Researcher: The target is a Morganellaceae protein containing a restriction endonuclease fold toxin 5 domain.

Target sequence: MDTNFDGWKPAQCLFLEAKAKYDQFFKDGEPNDFYKNIKLKGKRSGYDSMINQARRQNLVCETLDNIPKSHWHFLEPISYEYFLTAFSMFPNITVFNTKL

Starting minibinder: QNIVRLKSLQAIRILENSDSDEKIEEAGKLAEEYAEKYRGKADYLAEWAEMVEEARKNGSKKQKKEVFRMFWKSLLSYVESQ

Computed backbone of the complex, before any changes:
């Protein structure tokens, strides 16, 4: 009982995202026009795709009982601060300001 | 990388100093070619490849100049960091 019951954990998946040099997509602390408003292939802007990527990752984690986590490392401060707030509704996403 | 650096600087100068449709299209064609070549190197370069393609197909003159110029600046920064 003890060994089989205690010896197995759900997969300890950590999704990692590294976003270097994303401050170039911001103006005055907000996504600039071409990042937010140019719809790519008639669907989503680059900004909306970033939000959707985080949403989908959080949904995968929720489907797996919130055991996996996703860590997003932004190298530059403006994009870090923005997405720290923008991803706050995603419980399985953690945002870091990571220097390389 | 010296060739990419030179082309980036030339394209930036053209896009800052000209409203010629022909020169903007030339800089944009080259931008799309280089964005596709470099899209696999970093997530932000993949972002540029999509935005450059869309701006070239459907962008206003103002959008083209801004997107292409900012792409070339980003590529220049990438190659200089290598």
């Amino acid at each position: 009982m003890d060994t089989n019951f205690d010896g197995w954990k759900p997969a300890q998946c950590l999704f990692l995202e590294a976003k270097a040099k994303y401050d170039q997509f911001f103006k005055d602390g907000e996504p600039n026009d071409f990042y937010k408003n140019i719809k790519l292939k008639g669907k989503r802007s680059g900004y909306d795709s970033m939000i959707n990527q985080a949403r989908r990752q959080n949904l995968v984690c929720e489907t797996l009982d919130n055991i996996p986590k996703s860590h997003w490392h932004f190298l530059e401060p403006i994009s870090y601060e923005y997405f720290l707030t923008a991803f706050s509704m995603f419980p399985n996403i953690t945002v870091f300001n990571t220097k390389l | 990388q010296n060739i990419v650096r030179l082309k980036s600087l030339q394209a930036i100068r053209i896009l800052e100093n000209s409203d010629s449709d022909e020169k903007i299209e030339e800089a944009g064609k080259l931008a799309e070619e280089y964005a596709e070549k470099y899209r696999g190197k970093a997530d932000y370069l993949a972002e540029w490849a999509e935005m450059v393609e869309e701006a070239r197909k459907n962008g206003s003159k103002k959008q083209k100049k801004e997107v292409f110029r900012m792409f070339w600046k980003s590529l220049l920064s990438y190659v200089e960091s290598q």

Modeller: All structures and binding changes here reflect a prediction model's view of each variant's interface, not measurements.

Researcher: Is E47M/E50H in the binder expected to enhance or reduce affinity?

Modeller: It is expected to reduce it sharply. On the binder's third helix, E47 hydrogen-bonds to target Y22 and rests against F25, while E50 touches target L40 and forms a salt bridge with K41. The mutant has no reliable placement, and either mutation could be responsible.

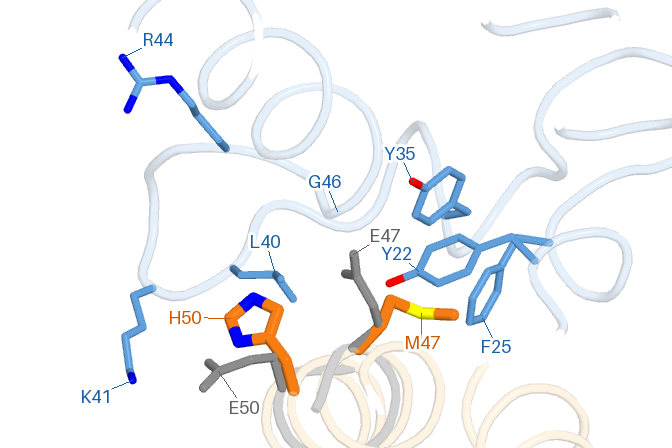
E47M/E50H overlaid on the parent's pose, with old side chains gray, new ones orange, and target residues including Y22, F25 and K41 blue. Dashes in these pictures mark polar contacts in a single prediction; the description keeps to bonds found in a majority of the models.

Researcher: Would E47F alone strengthen the binder's grip?

Modeller: No, the predicted grip is far weaker, with no dependable pose. Phenylalanine cannot keep the hydrogen bond to target Y22, and its rigid ring may be too bulky here.

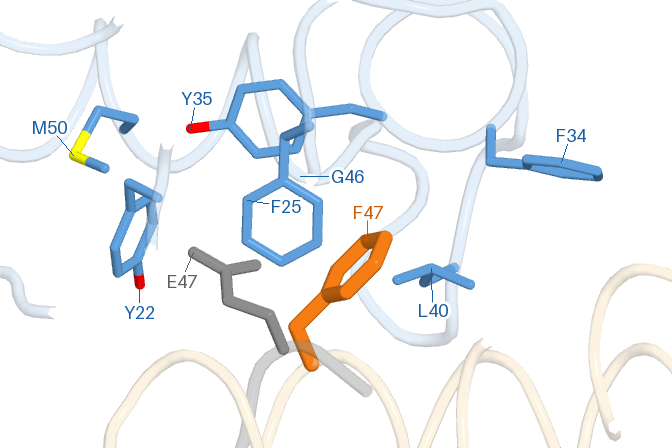
E47F among target Y22, F25, F34 and Y35.

Researcher: What happens to affinity when D43E is introduced?

Modeller: Predicted affinity holds steady, so the parent stays. The longer acid, also on helix 3, keeps the salt bridge to target K19 and remains near the like-charged E17. Its contacts with target Y22 disappear at no apparent net cost.

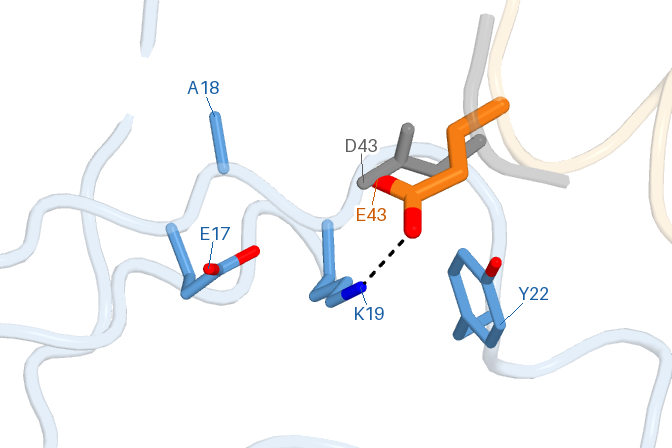
D43E beside target E17, K19 and Y22.

Researcher: Any binding penalty from D43E/E54D?

Modeller: Yes, a large predicted penalty, and the placement becomes uncertain. Since D43E alone is neutral, suspicion falls on shortening binder E54, which lies against target I38, K39 and L40.

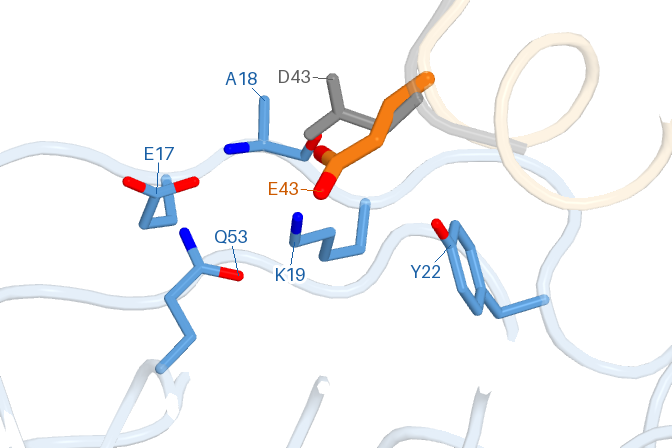
D43E from this mutant, overlaid on the parent's pose near target E17, K19 and Y22.

Researcher: Does binding get worse or better with Y44F/E66H?

Modeller: Much worse, the model predicts. Binder Y44 nestles against target K21, Y22 and F25, and E66, on helix 4, touches target F34. One loses a hydroxyl and the other its negative charge, but without a trustworthy pose the cause stays open.

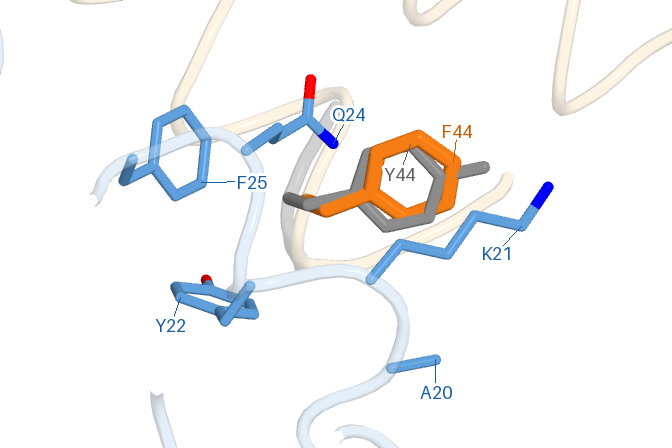
Y44F overlaid on the parent's pose near target K21, Y22 and F25.

Researcher: Describe how W48V/M70L binds compared with the parent.

Modeller: Far more weakly in the prediction, with no settled pose. Binder W48 hydrogen-bonds to target Q24 and lies against F25 and F34, and binder M70 also meets that F34. Valine cannot make the bond and probably leaves a gap, though M70L may contribute.

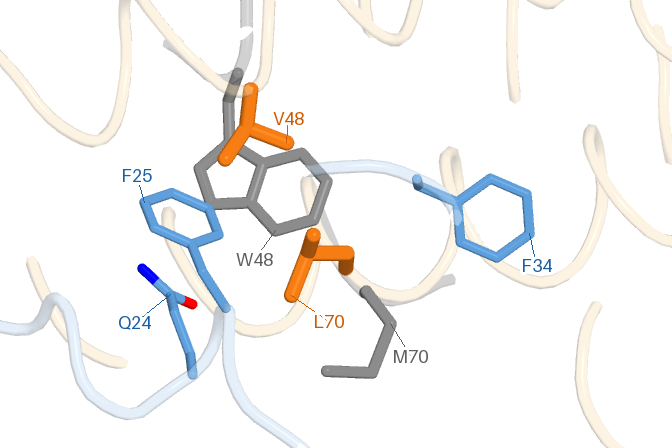
W48V/M70L beside target Q24, F25 and F34.

Researcher: Should we expect S81E to enhance or reduce affinity?

Modeller: It is expected to enhance it. Near the end of helix 4, serine only grazes target K21, whereas the longer, negatively charged glutamate forms a salt bridge with it. This mutant becomes the parent.

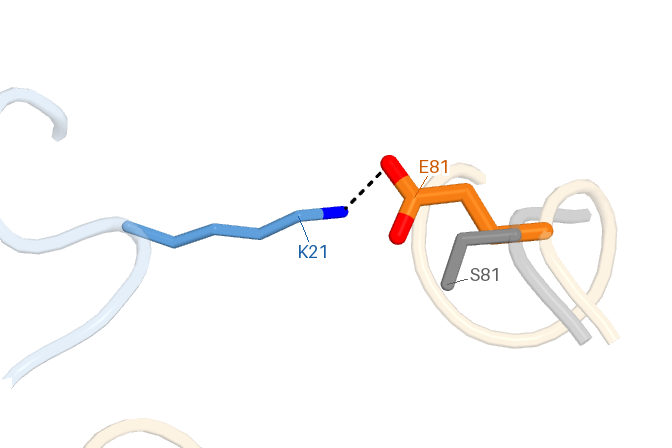
S81E beside target K21.

Researcher: Would E54D by itself tighten the grip?

Modeller: No, the modelled grip weakens greatly, leaving no reliable pose. In this parent, E54 lies against target I38 and L40. Aspartate keeps the charge but is one methylene shorter and less suited to a helix, so reach or helix stability may matter.

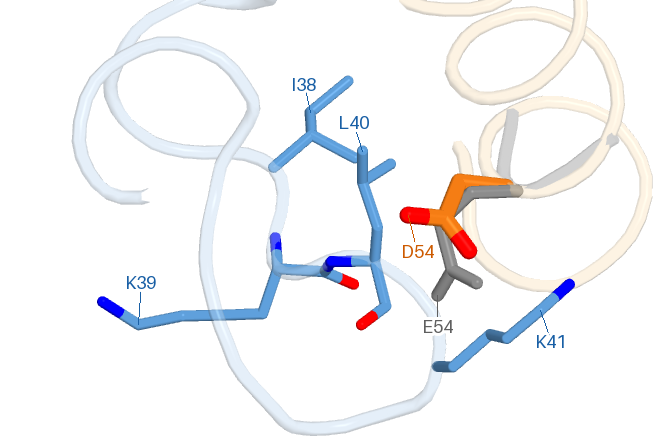
E54D overlaid on the parent's pose near target I38, K39 and L40.

Researcher: What does W48Q/E81S do to affinity?

Modeller: Computed affinity falls steeply. Glutamine still hydrogen-bonds to target Q24 and touches F25, but loses tryptophan's contact with F34. Reverting to serine removes the salt bridge to target K21, and binder E47 also lets go of target Y22. These losses plausibly add up.

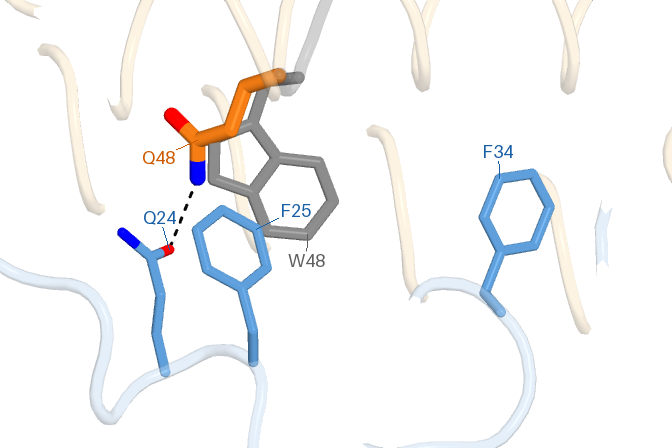
W48Q beside target Q24, F25 and F34.

Researcher: Does S74N carry a binding penalty?

Modeller: Yes, a heavy one is predicted, although this helix 4 position still hydrogen-bonds to target Q24. Binder Y44, E54 and M70 lose touch with target F25, L40 and F34, respectively. The larger asparagine may nudge the two surfaces out of register.

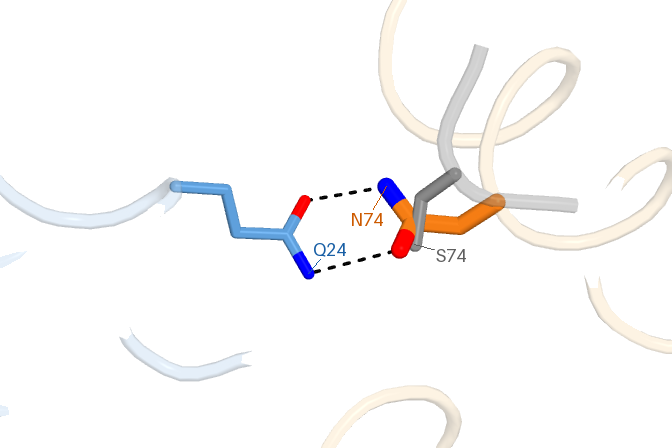
S74N beside target Q24.

Researcher: Is binding better or worse with D43S/E47S?

Modeller: Much worse, by prediction. The salt bridge from D43 to target K19 and the hydrogen bond from E47 to target Y22 both vanish. The binder sits differently, with S43 brushing target D6 and S47 bonding to the backbone of target A18. The serines may be too small to anchor the original arrangement.

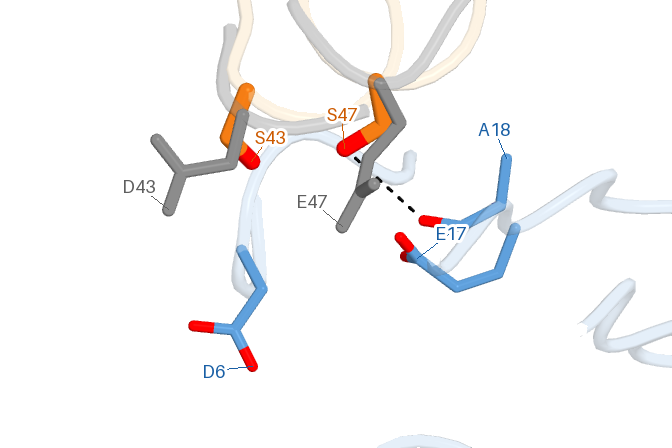
D43S/E47S near target D6, E17 and A18, with the parent overlaid on the new pose.

Researcher: How does W48Q/E50K compare with the parent?

Modeller: It is modelled to bind far more weakly, with no credible placement. It removes the ring that meets target F25 and F34, and puts a positive charge where E50 pairs with target K41. Lost packing, repulsion or both could explain it.

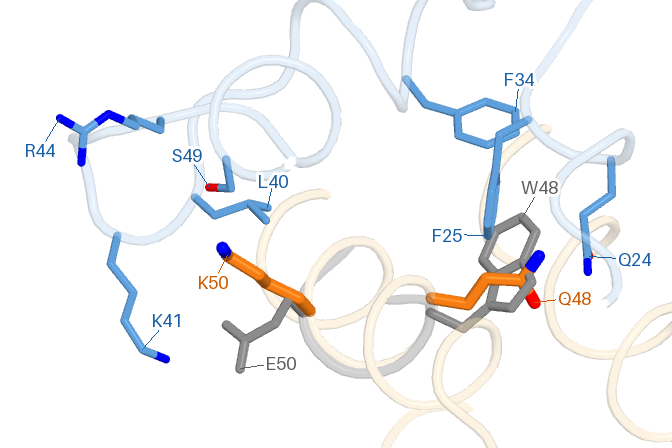
W48Q/E50K overlaid on the parent's pose near target Q24, F25, F34 and K41.

Researcher: Is E53N/E66Y expected to raise or lower affinity?

Modeller: It is expected to lower it greatly. Binder E53, on helix 3, has no lasting contact with the target, while E66 touches target F34. Tyrosine might seem a good partner for that ring, but the mutant's pose is uncertain and the contacts don't explain the drop.

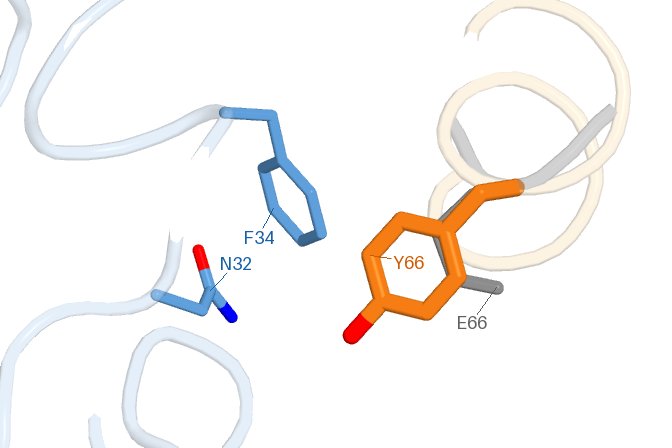
E66Y overlaid on the parent's pose near target N32 and F34.

Researcher: Would S77G strengthen the hold on the target?

Modeller: No, predicted binding stays roughly where it is, and the parent is kept. Glycine gives up serine's hydrogen bond to target K21, which seems dispensable, perhaps because binder E81 already engages that lysine.

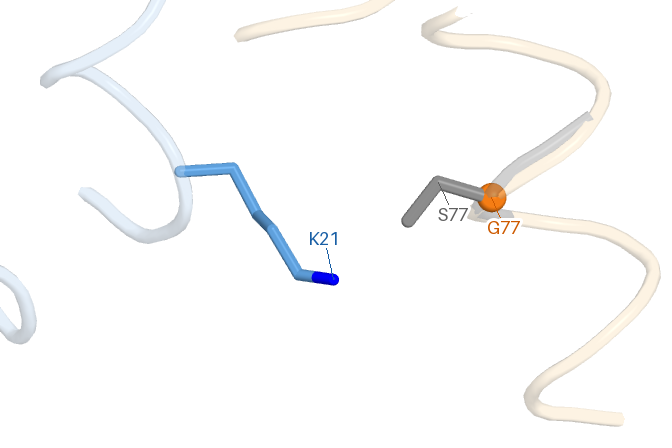
S77G beside target K21.

Researcher: What happens to affinity with E50D/S77E?

Modeller: Predicted affinity rises, and both mutations carry forward. Binder E77 replaces a hydrogen bond to target K21 with a salt bridge, joining binder E81 there. Binder D50 still touches target L40 but loses the bridge to K41. The new charge pair is a plausible source of the gain, though neither mutation is tested alone.

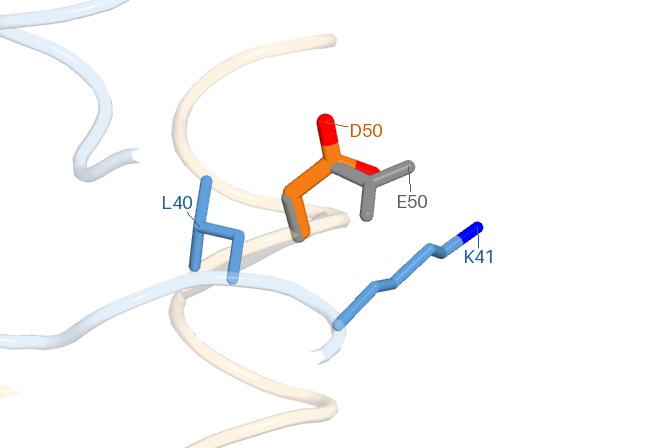
E50D beside target L40 and K41.

Researcher: Any binding penalty from E47L/W48Y?

Modeller: None; it's a predicted bonus, and this becomes the parent. Leucine gives up glutamate's hydrogen bond to target Y22 and settles against F25 and Y35. Tyrosine preserves tryptophan's bond to target Q24 and its contacts with F25 and F34. Elsewhere, binder D43 gains a hydrogen bond to target Y22 and escapes the nearby charge of target E17, binder M51 reaches target L40, and binder Q63 bonds to target D33. A compact hydrophobic side chain beside a smaller ring may fit this aromatic patch better, but the credit belongs to the pair.

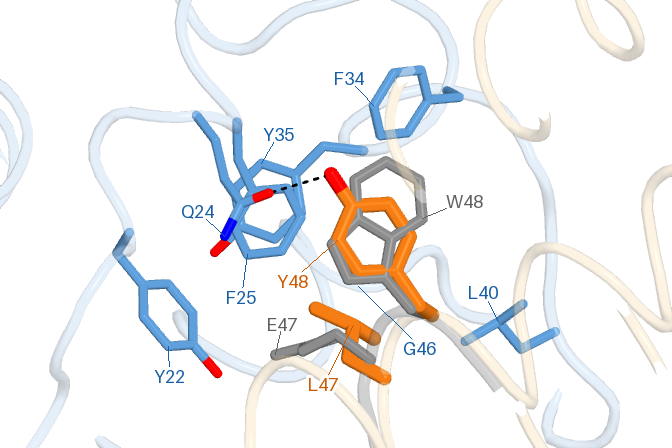
E47L/W48Y among target Y22, Q24, F25, F34 and Y35.

Researcher: Which design is best overall?

Modeller: The one carrying E47L/W48Y/E50D/S77E/E81 in place of the starting residues, that last from S81E. It is predicted to bind far better than the start, with a confidently modelled interface.

Final sequence: QNIVRLKSLQAIRILENSDSDEKIEEAGKLAEEYAEKYRGKADYLALYADMVEEARKNGSKKQKKEVFRMFWKSLLEYVEEQ

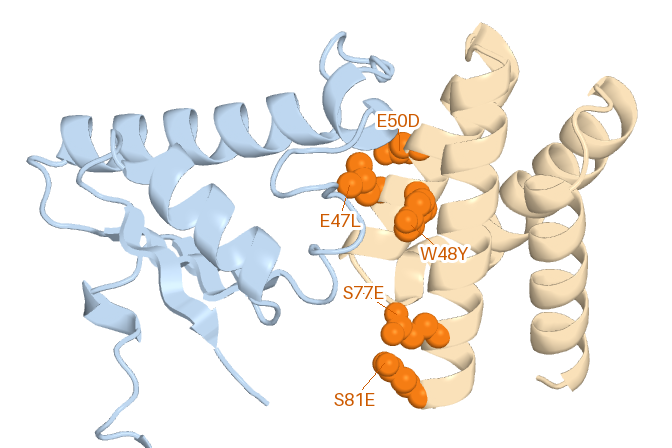
The final complex, with the target pale blue, the binder pale orange, and side chains that differ from the start as orange spheres.

Researcher: What does this target want from a binder?

Modeller: The predictions favor covering target F25, F34 and Y35 with hydrophobic side chains from helix 3: Y44, leucine at 47, M51, and an aromatic at 48 that can also hydrogen-bond to target Q24. From helix 4, binder E66, V67 and M70 close around target F34, and a small serine at 74 meets target Q24.

Around that core they favor acids: at binder 77 and 81 for target K21, and at 43 for target K19. Binder 54 does better with glutamate's full length against target I38, whereas aspartate serves at 50, at least alongside S77E.

They disfavor phenylalanine at 47, aspartate at 54 and asparagine at 74. Losing the ring at 48, removing the acids at 43, 50 or 66, and Y44F also look risky, though that evidence comes only from paired mutations.